Scientist: The target is a lipocalin-like domain-containing protein from Bacteroidota: MKNAFVSLLVITGLFMSCKKDKETNATLAPMVLGSWQVVQTQTTHELGHYGPYDPPERVIDSKETLTIDHQGNYAIIDVSSSSLTWTEYDSIPVIHTWVQTADLFSLSSNDTTLDYRIIELTNDVFQFYIKDFRTYNDSTNLVAYEEFQYTYLLEKL

The starting minibinder is: FSLLDVLENLRNNPEGSFPDVEADLEAFLESAGEDSKAVVEAILAALRRLRENGGSSAIEELRQRKQQLRSRGNHYLQFVFEVAIDYVRRRAQ

Computed backbone of the complex, before any changes:
């Protein structure tokens, strides 16, 4: 009973803070709308291979994680109902169409579509990633793999 | 070791002399594959501009290349350029 009571207080405090940000007609608009600043990027790059047994087990040969905390003018992402403008530094903005469905956040410009996955979306924080994965045969006839994850952390302007 | 490892070390120790850093990157070129060579050459060009002129023009070309890589969905090289830009920015301070 004590743990449940303490958990309820913590949850209630967090919900009340989030709910105050939604006291207008914001429940009818997607939370992605608005201006966001990229404050952190992170990559995880994993190389490995599959073992010879069934089911095959991943064996990690190397894994590197690198995080860059950005200060200021890295990128600003402006999301309206009709378009998304991605502006890096002082460069010319890139205009995208966009779709958000559940955890999918898909951006399209010209002939390229980038399918991001949302980790977190609140009134203040937006975090999403994209992952590339491929397999290939190495010189030992084992199946090797490469997995790359690139994650953006955004804060509301 | 990878190009990202080299750039991470440079970013964490930005006080190295220009000739020493340039020599290390040029030596890496001799062992690098085709995609890595183009990236290293862009970084070397940026460092030479920083050394000769200072300032924002050295970083701007790296930034434009990074945005092109994001637009084409080459996220690994996009991040390699992000580390390089951060290194050049730290060095310019």
């Amino acid at each position: 009973m004590k743990n449940a009571f303490v958990s309820l207080l913590v949850i209630t405090g967090l919900f009340m803070s989030c709910k105050k940000d939604k006291e207008t007609n914001a429940t009818l608009a997607p939370m992605v709308l608005g201006s966001w600043q990229v404050v952190q990027t992170q990559t995880t790059h994993e190389l490995g291979h599959y073992g010879p047994y069934d089911p095959p087990e991943r064996v990690i040969d190397s894994k590197e994680t690198l995080t860059i905390d950005h200060q200021g003018n890295y990128a600003i992402i402006d999301v309206s109902s009709s378009s998304l403008t991605w502006t890096e530094y002082d460069s010319i903005p890139v205009i995208h169409t966009w779709v958000q469905t559940a955890d999918l956040f898909s951006l399209s410009s010209n002939d390229t579509t980038l399918d991001y996955r949302i980790i977190e979306l609140t009134n203040d924080v937006f975090q999403f990633y994209i992952k590339d994965f491929r397999t290939y045969n190495d010189s030992t006839n084992l199946v090797a793999y490469e997995e790359f994850q690139y994650t953006y952390l955004l804060e509301k302007l | 070791f990878s190009l990202l490892d080299v750039l991470e070390n440079l970013r964490n120790n930005p006080e190295g002399s220009f000739p020493d850093v340039e020599a290390d990157l040029e030596a890496f070129l001799e062992s690098a594959g085709e995609d890595s060579k183009a990236v290293v050459e862009a970084i070397l060009a940026a460092l030479r501009r920083l050394r000769e002129n200072g300032g924002s023009s050295a970083i701007e070309e790296l930034r434009q290349r990074k945005q092109q890589l994001r637009s084409r969905g080459n996220h690994y090289l996009q991040f390699v350029f992000e580390v390089a830009i951060d290194y050049v920015r730290r060095r310019a301070q």

All structures and effects on binding here are computed by a structure prediction model, not measured in a laboratory.

What happens with leucine in place of Arg63 and glutamate in place of Ile85 on the binder?

Colleague: Arg63, on helix 4, rests against target Tyr89, which Ile85 on helix 5 only grazes. Predicted affinity falls sharply. Both new residues keep those contacts, so the cost may lie in making the binder more negative near target Glu88 and Asp90.

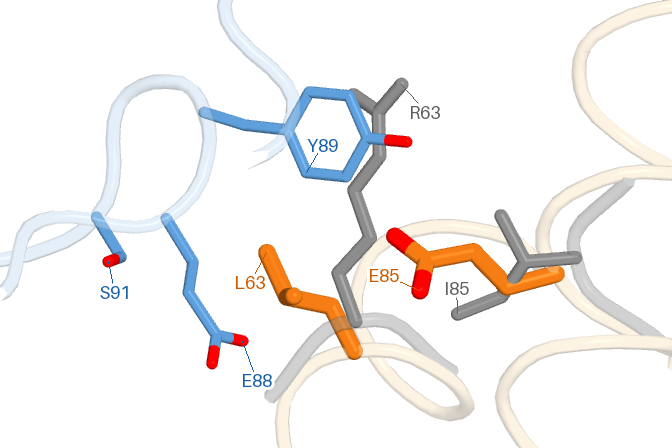
Leucine in place of Arg63 and glutamate in place of Ile85 (old side chains gray, new orange), with target Glu88, Tyr89 and Ser91 in blue. In every panel, a dashed line is a polar contact in that particular model; the text follows the consensus of the predictions, so the two can differ.

Scientist: And arginine in place of Lys66?

Colleague: This helix 4 lysine touches target Tyr74 and Tyr89 and forms a salt bridge with target Glu88. The swap is predicted to be harmless, but is not kept. Arginine preserves the bridge and the Tyr74 packing, probably doing much the same job.

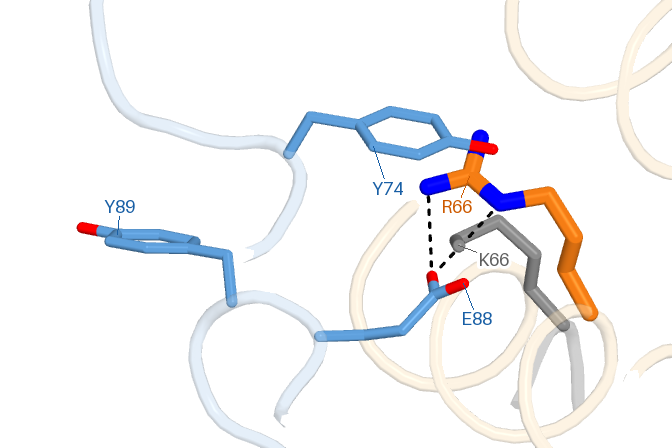
Arginine in place of Lys66, with target Tyr74, Glu88 and Tyr89.

Scientist: What about threonine in place of Arg63 and histidine in place of Ile85?

Colleague: Again, Arg63 lies against target Tyr89 and Ile85 hardly reaches it. The pair is predicted to impair binding. Both replacements pack against that tyrosine, and Thr63 also meets target Glu88, suggesting that extra packing cannot make up for the lost positive charge.

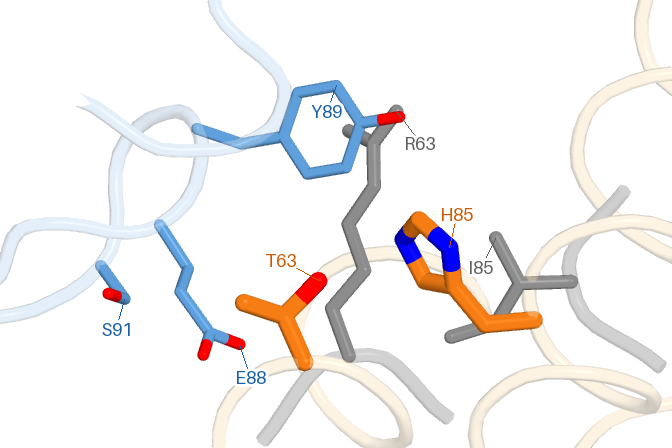
Threonine in place of Arg63 and histidine in place of Ile85, with target Glu88 and Tyr89.

Scientist: How about leucine in place of Arg63, valine in place of Lys66 and leucine in place of Phe79?

Colleague: Between them, the basic residues cover target Tyr74, Glu88 and Tyr89, while Phe79 on helix 5 sits among target Thr43, Leu66, Ile68 and Tyr150. Predicted affinity falls steeply. The model cannot place this binder reliably, so no new contacts are available to explain why.

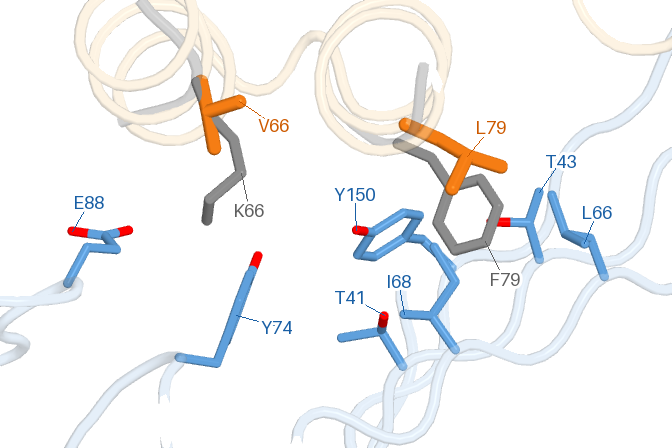
Leucine in place of Phe79 and valine in place of Lys66, with target Ile68, Tyr74, Glu88 and Tyr150.

Scientist: What does lysine in place of Tyr76 do?

Colleague: Tyr76, on helix 5, leans on target Phe148. Predicted affinity rises, and this variant becomes the parent sequence, the base for further swaps. Lysine still packs there and adds a salt bridge to target Glu146. Its long carbon chain and charged tip seem to suit an aromatic ring beside an acid.

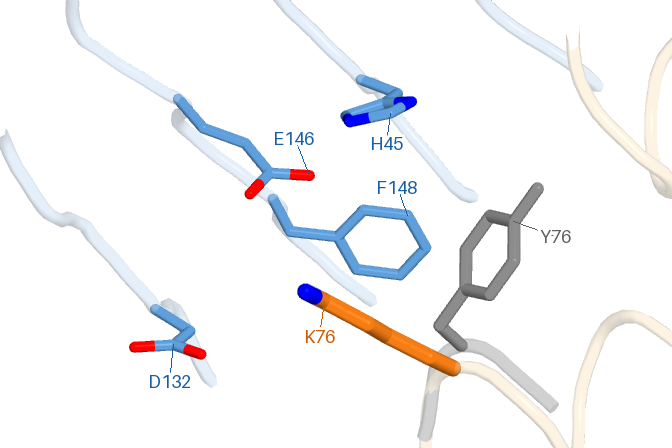
Lysine in place of Tyr76, with target Glu146 and Phe148.

Scientist: And arginine in place of Lys66 with glutamate in place of Arg89?

Colleague: Lys66 contacts target Tyr74 and Glu88, and Arg89 on helix 5 skims target Gln71. The pair is predicted to be helpful and is carried forward. Arg66 keeps both contacts, Glu89 brushes target Asn73, and the binder shifts, its Arg63 forming a salt bridge with target Asp90. That may explain the gain, though neither swap can be credited alone.

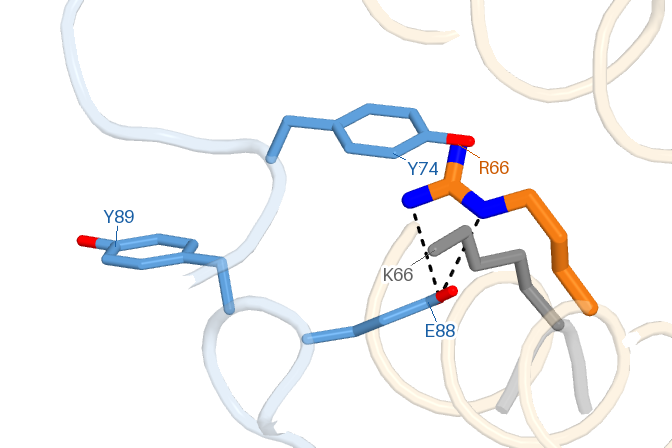
Arginine in place of Lys66, with target Tyr74, Glu88 and Tyr89.

Scientist: What about leucine in place of Lys76 and arginine in place of Gln78?

Colleague: Lys76 meets target Glu146 and Phe148, while nearby Gln78 touches target Tyr150 and hydrogen-bonds to target Tyr152. This variant is predicted to be very harmful. Leucine keeps the packing but loses the salt bridge. Arg78 bonds to target Tyr74, Glu88 and Tyr152 but leaves Tyr150, apparently a poor trade overall.

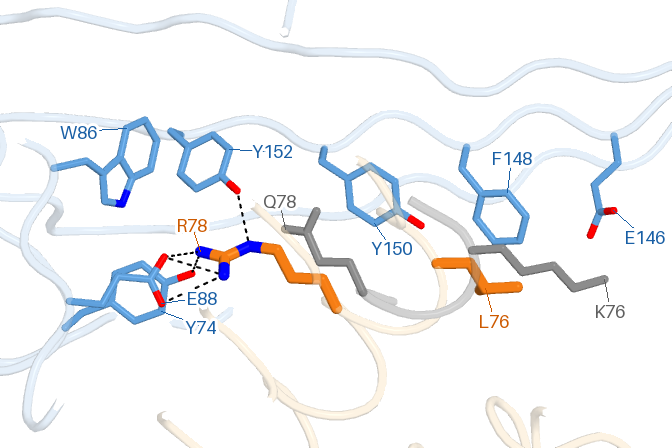
Leucine in place of Lys76 and arginine in place of Gln78, with target Glu88, Glu146, Phe148 and Tyr152.

Scientist: And lysine in place of Arg11 with leucine in place of Glu60?

Colleague: Arg11 on helix 1 lies against target Leu66, and Glu60 on helix 4 just reaches target Asp90. Predicted affinity falls. Lys11 pairs with target Glu64 and Leu60 packs against Asp90, but binder Arg63 and Arg70 lose their salt bridges to target Asp90 and Glu88, which may matter more.

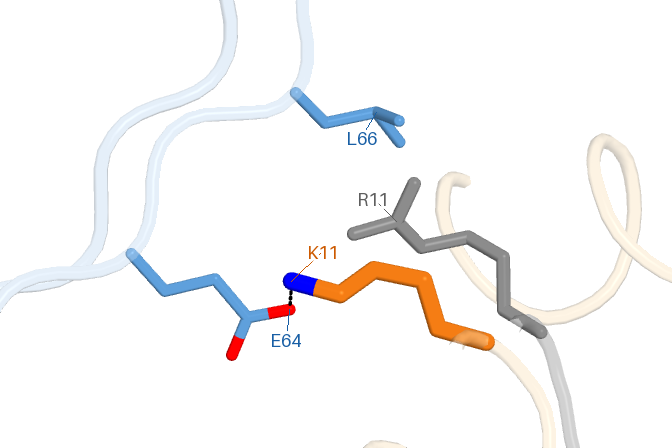
Lysine in place of Arg11, with target Glu64 and Leu66.

Scientist: What comes of valine in place of Ser71, tyrosine in place of His75 and aspartate in place of Glu82?

Colleague: Ser71 on helix 4 touches target Val94. On helix 5, His75 meets target Ile130, Asp132 and Tyr150, and Glu82 bonds to target Tyr74. Predicted affinity holds steady, so the parent sequence stays. Those contacts survive, Tyr75 adds target Lys131 and Phe148, and Asp82 gains hydrogen bonds. More contacts need not mean a better design.

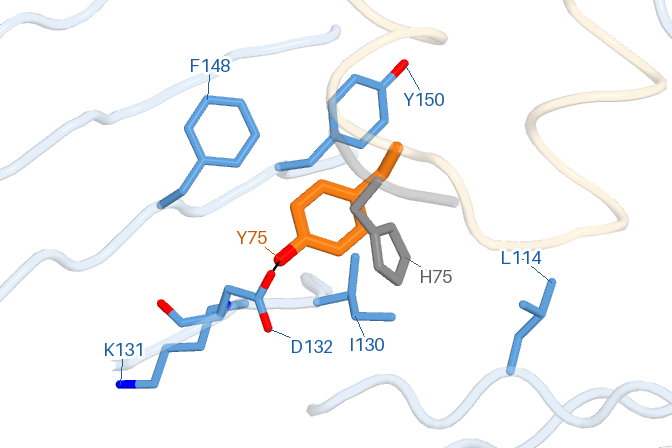
Tyrosine in place of His75, with target Ile130, Asp132, Phe148 and Tyr150.

Scientist: How about proline in place of Asn9 and glutamate in place of Asp35?

Colleague: These sit on helices 1 and 3, without lasting target contact. The swaps are predicted to improve binding, and both join the parent sequence. Neither new residue engages the target steadily. Binder Gln67 gains a backbone hydrogen bond with target Glu88, but the contacts offer no clear explanation.

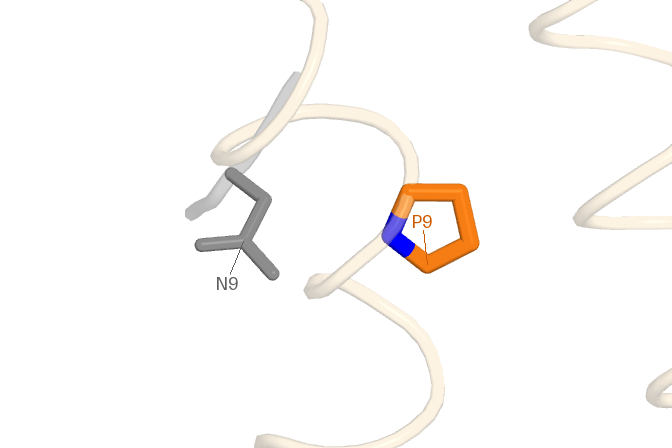
Proline in place of Asn9, with the old binder overlaid on the new pose and no target residue near enough to draw.

Scientist: And alanine in place of Ser71?

Colleague: The serine rests on target Val94. Predicted affinity is essentially unchanged, and serine stays. Alanine makes the same contact, so the hydroxyl seems dispensable.

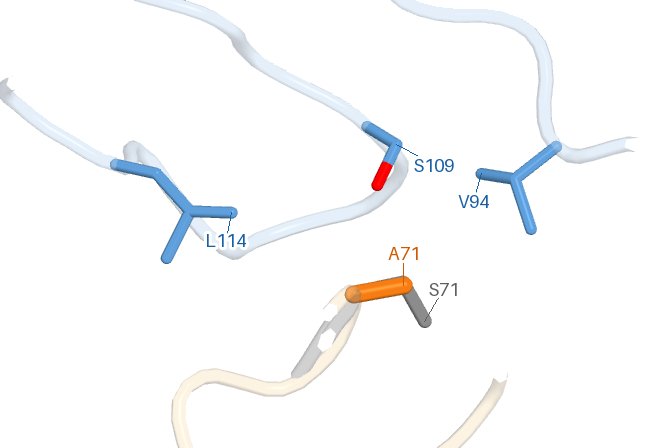
Alanine in place of Ser71, with target Val94, Ser109 and Leu114.

Scientist: What about glutamine in place of both Arg72 and Lys76, with asparagine in place of Gln78?

Colleague: Arg72 on helix 4 grazes target Thr112, Lys76 lies on target Phe148, and Gln78 engages target Tyr150 and Tyr152. Predicted affinity falls a long way. The glutamines keep their positions' contacts, but the shorter Asn78 scarcely reaches Tyr152. Both lost reach and lost positive charge could contribute.

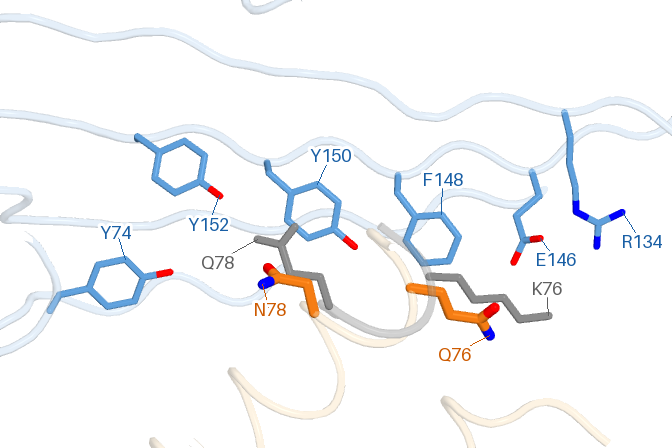
Glutamine in place of Lys76 and asparagine in place of Gln78, with target Glu146, Phe148, Tyr150 and Tyr152.

Scientist: And valine in place of both Arg11 and Asp86, with threonine in place of Ser31?

Colleague: Arg11 now pairs with target Glu64, Asp86 on helix 5 touches target Leu66 and Ile68, and Ser31 on helix 2 has no steady target partner. The variant is predicted to be harmful. Both valines meet target Ile68, but the Glu64 salt bridge disappears, as do binder His75's hydrogen bonds to target Asp132 and Tyr150. Hydrophobic contact apparently fails to compensate.

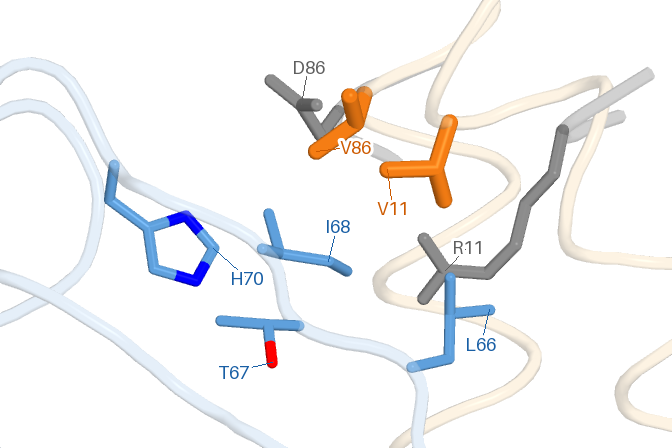
Valine in place of Arg11 and Asp86, with target Leu66 and Ile68 and the old binder overlaid on the new pose.

Scientist: What about isoleucine in place of Leu3, lysine in place of Arg72 and tyrosine in place of Phe79?

Colleague: Leu3 on helix 1 makes no lasting target contact, Arg72 skims target Thr112, and Phe79 now nestles against target Thr43, His45 and Phe148. Predicted affinity rises, and all three swaps are kept. Tyrosine preserves the ring's packing and a backbone hydrogen bond to target Tyr150. Contacts at all three positions are unchanged, leaving the gain unexplained.

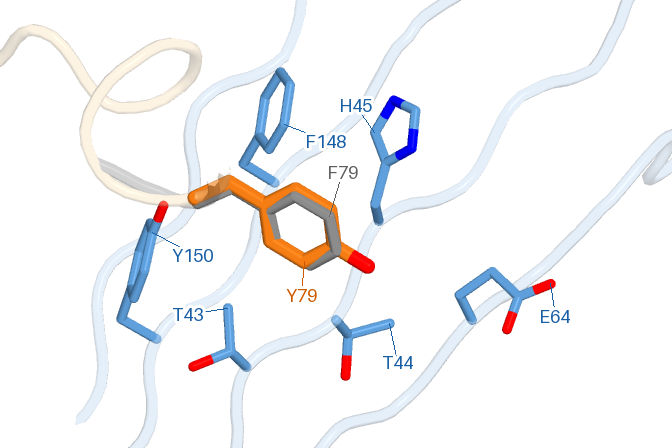
Tyrosine in place of Phe79, with target Thr43, His45, Phe148 and Tyr150.

Scientist: And arginine in place of Gln64 with valine in place of Glu82?

Colleague: Gln64 on helix 4 hydrogen-bonds to the backbone of target Asp90, and Glu82 bonds to target Tyr74. The pair is predicted to be harmless, but is not adopted. Arg64 loses steady contact, and Val82 packs against target Thr43. New hydrogen bonds from binder Arg66 and Arg70 to target Tyr74 and Tyr116 may offset the losses.

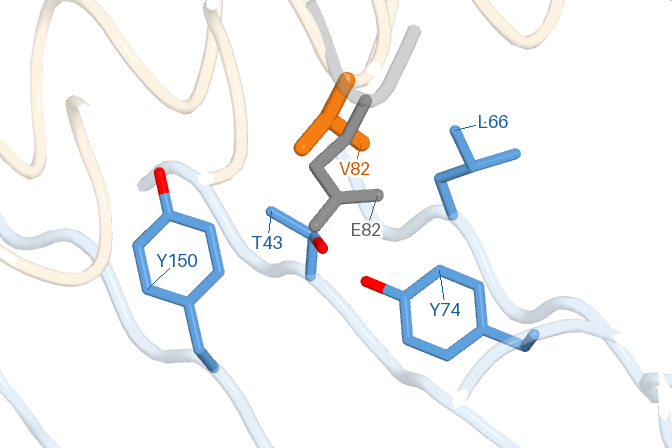
Valine in place of Glu82, with target Thr43, Leu66, Tyr74 and Tyr150.

Scientist: Which design comes out best overall?

Colleague: The current parent sequence, which carries Ile3, Pro9, Glu35, Arg66, Lys72, Lys76, Tyr79 and Glu89, is predicted to bind far better than the start: FSILDVLEPLRNNPEGSFPDVEADLEAFLESAGEESKAVVEAILAALRRLRENGGSSAIEELRQRRQQLRSKGNHKLQYVFEVAIDYVERRAQ

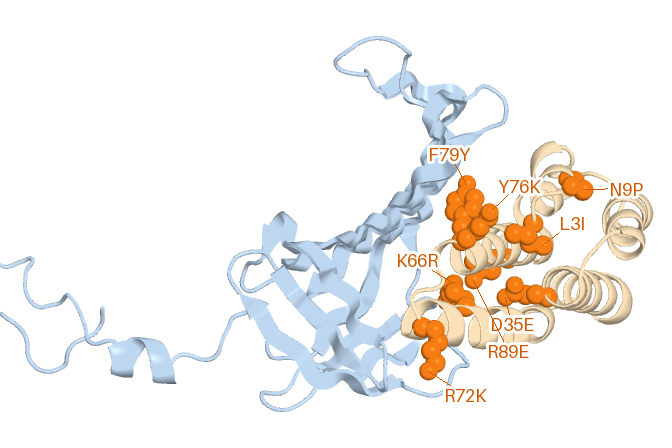
The whole final complex, with the target pale blue, the binder pale orange and side chains that differ from the start as orange spheres.

Scientist: So what does this target want from a binder?

Colleague: The predictions favor long, positive side chains facing its acids. On helix 4, Arg63 pairs with target Asp90, and Arg66 and Arg70 with target Glu88, while Gln67 hydrogen-bonds to the target backbone. Lysine also serves at 66, and a small residue suffices at 71.

On helix 5, they favor lysine at 76, spanning target Phe148 and Glu146, the only swap predicted to help on its own. They also favor aromatic rings at 75 and 79 against the target's strands, and glutamine at 78 reaching target Tyr150 and Tyr152. Binder position 82 appears more tolerant.

They argue against removing positive charge at binder positions 63 or 76, replacing Gln78 or Arg11, and trading salt bridges for hydrophobic packing, although each of these warnings rests on variants with several swaps.